Designing a minibinder against malonyl CoA-ACP transacylase

The target, malonyl CoA-ACP transacylase from Actinomycetes, has this sequence: MIGDIIPDTVAATVAGAPVLVAEVDAREALLRDGPAAALPAPGTSEGRQLRRWLTQLIVTEWVITTEAEALGVTAGEAPAEENLLPDATARLELGSVAAAAPPLEQVRPVIAEHLRAAARRRAFRVWLDARRAEQVRLAPGYEHPGDPRQPDNTHRH

The starting binder is: MTAEERIQDAKAALATSPDPLLAALRLAAAISKFADTGEITADFLARLAREFREERERRRRDPSAASLSPYNDVFEDLALEYIDFVKARLER

In silico complex, binder last:
């Protein structure tokens, strides 16, 4: 067994599935067909950084599209109101007792749905960050644009 | 249309795009193009990033936006990262 070799045709893997350089090329070609036909010149540092960033878009989309269905499906399974973090939900419940006022009960469903949406957004973001860290491997030349070890990352000195 | 107006249009399109990956890519490409030609500055990009963050904060506080998918937010964050990368290059 010799150490792992990432083929020149693979820009990244997501959970072992290869993102091909051809897929990066195809997305870049879409830009050439549109109103923003002028891209950074090929073979320049700026051009390589755009391709690195494009790779980030693709791997993020892959993580989301193959697995965000679970979060999107579980959005309909958002925790019951009493299972959310207790301050906002508990205040709504206790508020109906303390206030005895019709206005709070009339707005409670809107507030509850807003809090569920915020919780889902937070859970989705936590999930995405974890899955990208766990599942994404980047080939040489396709490192994160901000990776200090790759040659095209320029920063102040 | 000016370079700055083209970029602002691309930014506005991203928030509601049904294909936020493509919208983010178009924004990034425009930024790189106009940074290369010298038609935008680091100061413009700093303002653009600030506007992005302010718009995101407004949407987060607006209950009527509760049903919006967080999918576009992810690609806006990636676009903000790219803006910061180009701004840093222009500040050299």
């Amino acid at each position: 067994m010799i150490g792992d070799i990432i083929p020149d045709t693979v820009a990244a893997t997501v959970a072992g599935a290869p993102v091909l350089v051809a897929e990066v090329d195809a997305r870049e070609a879409l830009l050439r067909d549109g109103p923003a036909a002028a891209l950074p010149a090929p073979g320049t540092s700026e051009g390589r950084q755009l391709r690195r960033w494009l790779t980030q878009l693709i791997v993020t989309e892959w993580v989301i599209t193959t697995e965000a269905e679970a979060l999107g499906v579980t959005a309909g399974e958002a925790p019951a109101e009493e299972n959310l973090l207790p301050d906002a939900t508990a205040r709504l419940e206790l508020g109906s007792v303390a206030a005895a006022a019709p206005p709070l009960e009339q707005v409670r469903p809107v507030i509850a749905e807003h809090l569920r949406a915020a919780a889902r957004r937070r859970a989705f973001r936590v999930w995405l960050d974890a899955r990208r860290a766990e599942q994404v491997r980047l080939a040489p030349g396709y490192e994160h644009p901000g990776d200090p070890r790759q040659p095209d990352n320029t920063h102040r000195h | 249309m000016t370079a700055e107006e083209r970029i602002q249009d691309a930014k506005a399109a991203l928030a509601t795009s049904p294909d936020p990956l493509l919208a983010a890519l178009r924004l990034a490409a425009a930024i790189s193009k106009f940074a290369d030609t010298g038609e935008i500055t680091a100061d413009f990009l700093a303002r653009l990033a600030r506007e992005f963050r302010e718009e995101r904060e407004r949407r987060r506080r607006d209950p009527s936006a509760a049903s919006l998918s967080p999918y576009n937010d992810v690609f806006e964050d990636l676009a903000l990262e790219y803006i910061d990368f180009v701004k840093a290059r222009l500040e050299r």

Every structure and outcome here comes from computational prediction, with no assay behind it.

In the starting binder, our first baseline, A28 rests against target W53, and Y82 against target L50 and W53. Would the A28→L, Y82→Q variant be predicted to bind more weakly or more strongly? Far more weakly, the prediction says. No reliable bound arrangement emerges. Leucine may crowd W53, or glutamine may poorly replace an aromatic ring; this round cannot separate the two.

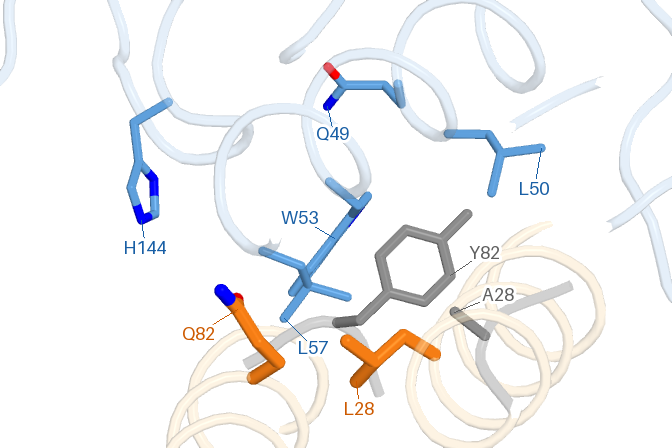
Binder mutations A28→L and Y82→Q near target L50 and W53, with old side chains gray, new ones orange and target residues blue. These views use one predicted model apiece and draw its polar contacts as dashes; the text follows the consensus of the predictions, so the two can differ.

Binder D36 grazes target P40, while P70 lies against target R121 and F124. Were the binder to carry D36→A and P70→F, how would it fare? Likely on par with the baseline, which stays. A36 brushes target A37 and A38, and F70 adds target E81 and R120. The binder's own E81 loses its hydrogen bond to target H144, perhaps offsetting these additions.

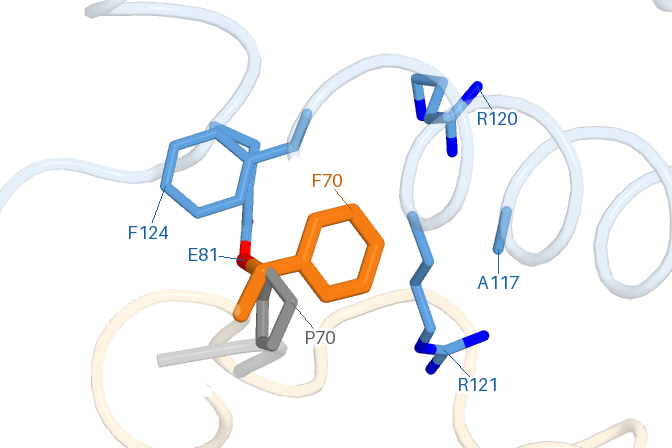
P70→F with target E81, R120, R121 and F124.

A24, in binder helix 2, only just reaches target W53 and L57. With A24→F, is predicted binding tightened or loosened? Greatly loosened, by the look of the model. The variant finds no convincing placement, suggesting that the ring is too large for this gap.

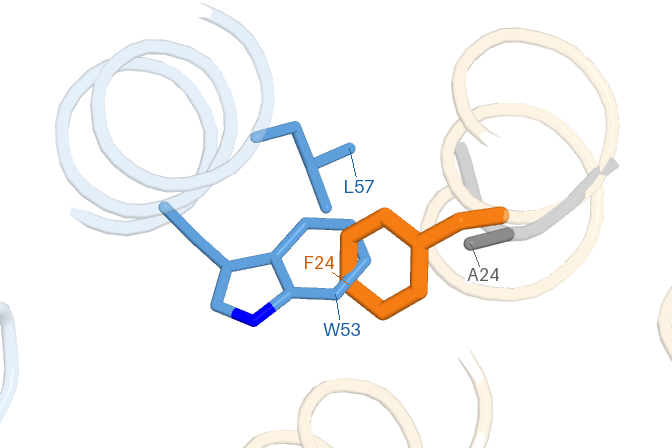
A24→F laid onto the baseline's pose, beside target W53 and L57.

Binder P70 meets target R121 and F124, whereas F85 has no consistent partner. Does P70→A with F85→L cost anything? No, predicted binding holds, and the baseline stays. A70 keeps proline's partners and adds target E81, while L85 meets target P145. Neither original ring seems essential.

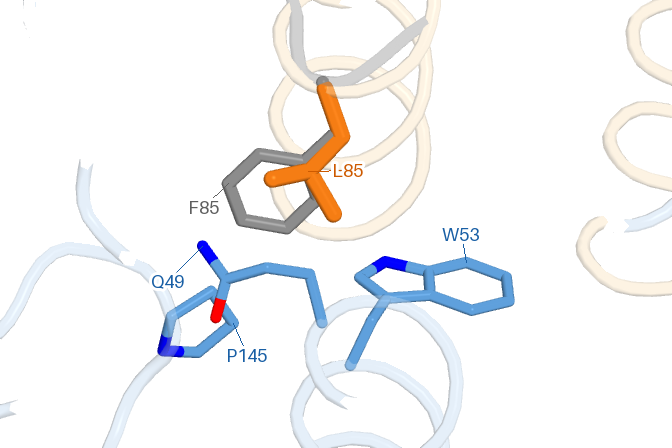
F85→L near target Q49, W53 and P145, with the old binder laid onto the new pose.

L21, in binder helix 2, sits against target R27, L57 and E61. Is L21→F expected to be a gain-of-affinity mutation? Yes, predicted affinity improves, making this the new baseline. Phenylalanine keeps those partners and reaches target L54 and I58, plausibly filling a hydrophobic patch more fully. The binder also shifts: its L22 meets target L30, its K33 meets target L39 and P40, and its D19 moves away from the like charge of target E61.

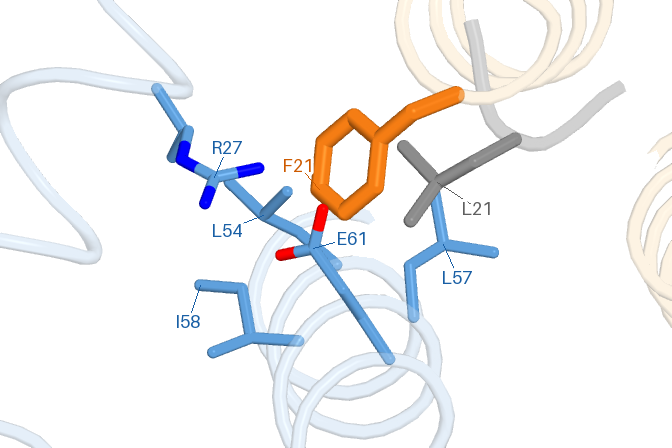
L21→F among target R27, L54, L57, I58 and E61.

Binder A28 touches target W53. L78, in helix 4, lies against target L57 and T60 and shares a backbone hydrogen bond with W53. Would A28→G with L78→M be expected to bind more weakly or more strongly? More strongly, the model predicts, and both mutations join the baseline. G28 only skims target L50 and W53, while M78 keeps leucine's contacts and adds target Q56. Binder Y82 and R89 gain hydrogen bonds to the backbone of target L50 and D152, respectively. Less bulk beside W53 and a flexible methionine may let the helices settle, though neither mutation can be credited alone.

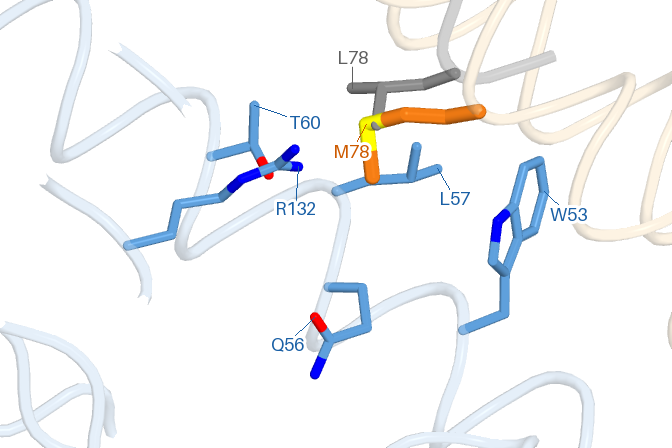
L78→M with target W53, Q56, L57 and T60.

R60, in binder helix 3, touches target R121 and sits near its positive charge and that of target R125. How would a binder carrying R60→Q fare? Likely level with the baseline, so arginine stays. Q60 makes a backbone hydrogen bond with target H114. Any relief from repulsion may be balanced by the lost contact with R121.

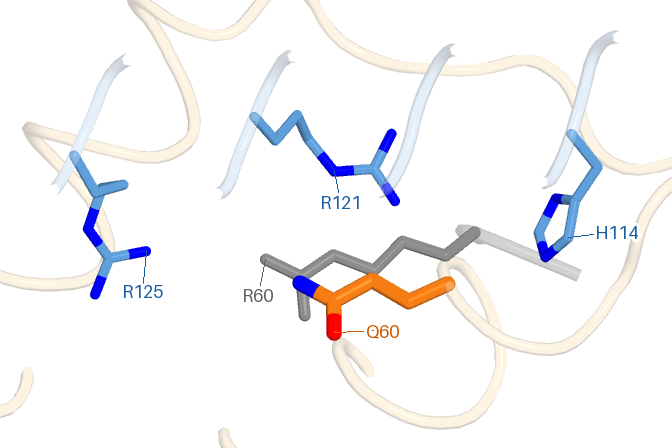
R60→Q with target H114, R121 and R125.

Binder A29 nestles against target L31 and L50. Y82 contacts target L50 and W53 and hydrogen-bonds to the L50 backbone. With A29→V and Y82→F, is modelled binding tightened or loosened? Sharply loosened in the prediction, so both are dropped. V29 trades L50 for target L39, and F82 keeps its packing without the hydrogen bond. Binder R6 loses its bond to target A36, and K33 leaves target L39 and P40. Branched valine may push this loop away, although the missing hydroxyl is also a suspect at this point.

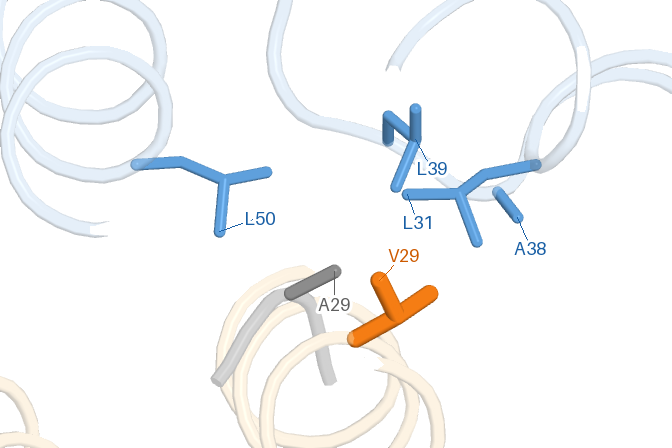
A29→V among target L31, A38, L39 and L50.

Binder K33 lies along target A38, L39 and P40, and M78 along target Q56, L57 and T60. Does K33→M with M78→R cost anything? Yes, binding is expected to weaken, and the baseline stands. M33 retains only A38. R78 gives up Q56 and T60 and comes up against target R132. Charge repulsion and reduced loop contact could both contribute.

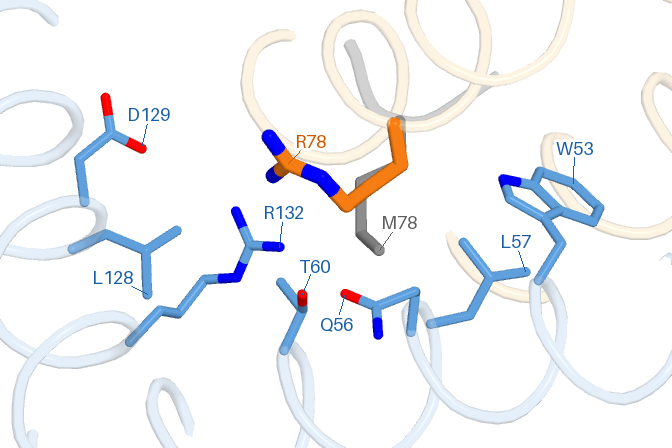
M78→R with target Q56, L57, T60 and R132.

Binder F21 covers target R27, L54, L57, I58 and E61, while Y82 leans on target L50 and W53. Does F21→R with Y82→V bring a gain in computed affinity? No, predicted affinity falls steeply, and the pair is discarded. The model settles on no dependable complex. Putting a charge among hydrophobic side chains and removing the ring beside W53 are both plausible causes.

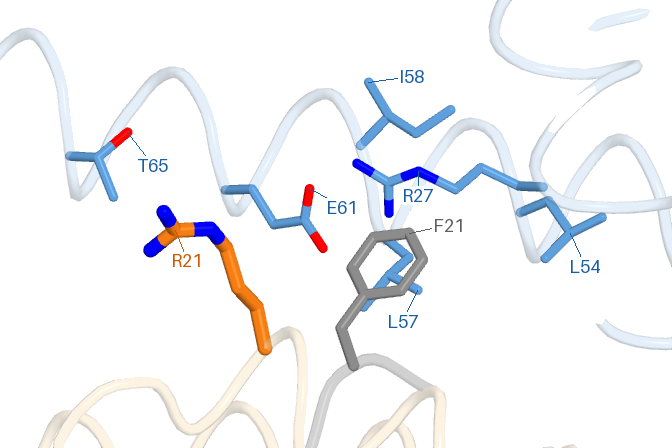
F21→R among target R27, L54, L57, I58 and E61.

Binder Y82 offers target L50 and W53 its ring, and the L50 backbone a hydrogen bond. Would Y82→F alone be predicted to bind more weakly or more strongly? Probably neither; it is computed to be roughly equal, and tyrosine stays. F82 preserves the packing, so the hydroxyl appears dispensable. That points to A29→V, alone or in combination, as the source of the earlier loss.

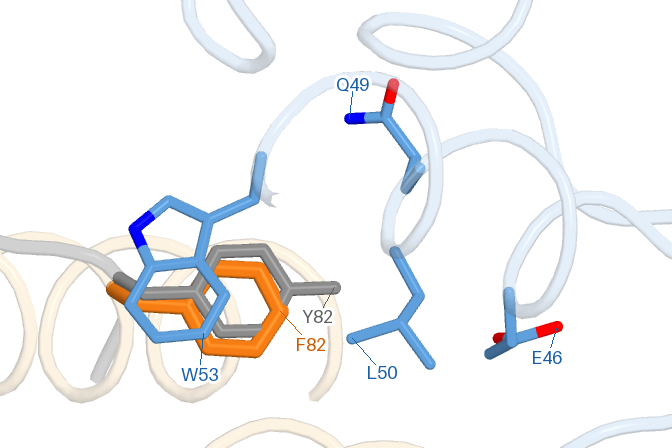
Y82→F beside target L50 and W53.

In the current baseline, binder A24 makes only glancing contact with target W53. How would A24→M fare? Likely worse than the baseline, so alanine remains. Methionine presses on W53, and binder D73 gains a salt bridge to target R121, yet these contacts do not explain a decline. As with phenylalanine, space may be too tight.

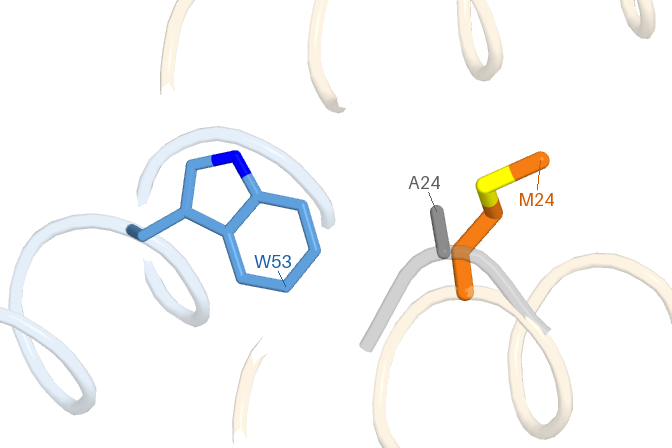
A24→M beside target W53.

L25, in binder helix 2, rests on target L31, L54 and L57. With L25→S, is predicted binding tightened or loosened? Seemingly neither in the model, and leucine is kept. Serine touches only L31, and binder F21, L22 and A29 also shed contacts. The contacts do not explain why so much lost packing is tolerated.

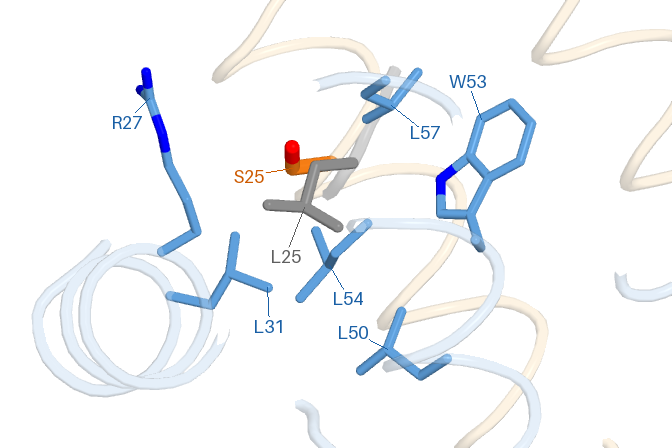
L25→S with target L31, L54 and L57.

Binder A24 skims target W53, and R26 lies against target L31. Does A24→I with R26→L cost anything? Yes, some predicted binding is lost, and neither is adopted. I24 meets target W53 and L57, and L26 keeps L31, but binder L22 and A29 part from target L30 and L31, respectively. Crowding at position 24 would fit the other mutations there, though R26→L may share the blame.

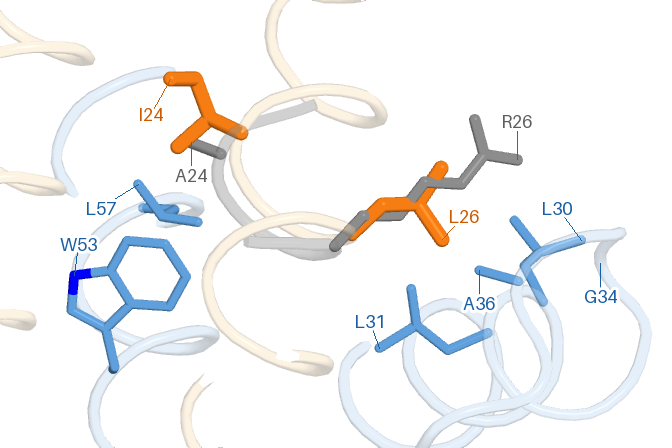
A24→I and R26→L with target L30, L31, W53 and L57.

At the binder's C-terminus, L90 brushes target R156, and R92 brushes target N153 and T154. Does L90→I with R92→L raise the modelled affinity? No, predicted affinity is about unchanged, as is the choice of baseline. I90 has no lasting contact, while L92 settles against R156. This end of the chain probably contributes little.

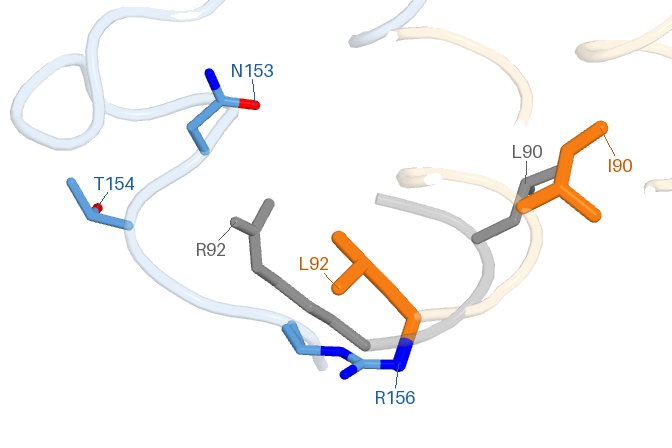
L90→I and R92→L near target N153, T154 and R156.

Binder A30 just reaches target A38, and F85 now lies on target H144, P145 and G146. Would A30→N with F85→W be expected to bind more weakly or more strongly? Probably neither; the prediction is about equal, so the baseline stays. N30 still only grazes A38, and W85 meets H144 and P145 but not G146. The larger ring apparently finds nothing more to cover.

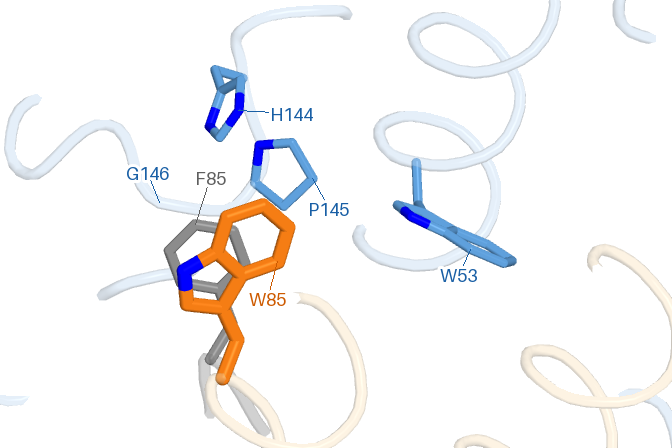
F85→W with target H144, P145 and G146.

The best design carries L21→F, A28→G and L78→M and is predicted to bind far better than the starting binder: MTAEERIQDAKAALATSPDPFLAALRLGAAISKFADTGEITADFLARLAREFREERERRRRDPSAASLSPYNDVFEDMALEYIDFVKARLER

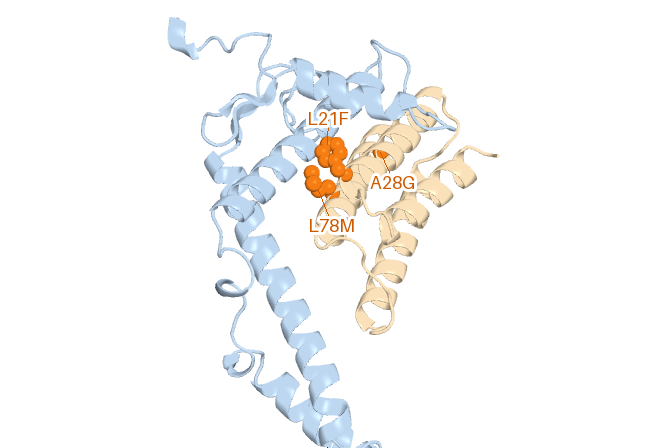
The final complex, with the target pale blue, the binder pale orange and the side chains changed from the start as orange spheres.

The predictions favor a binder whose helices 2 and 4 cover the hydrophobic surface around target L50, W53, L54, L57 and I58. On the binder, that means phenylalanine at 21, an aromatic ring at 82 with its hydroxyl optional, and small residues at 24 and 29. Glycine at 28 and methionine at 78 are favored as a pair. Around this core, binder K33 lies along target A38 to P40, while binder D77 and R89 form salt bridges with target R125 and E46, respectively, though none was tested alone.

The predictions are tolerant of the changes tried at binder positions 25, 30, 36, 60, 70, 85, 90 and 92. They argue most clearly against bulk at 24. With less certainty, since these mutations came in pairs, they also discourage larger residues at 28 and 29, arginine at 21 or 78, and losing the ring at 82.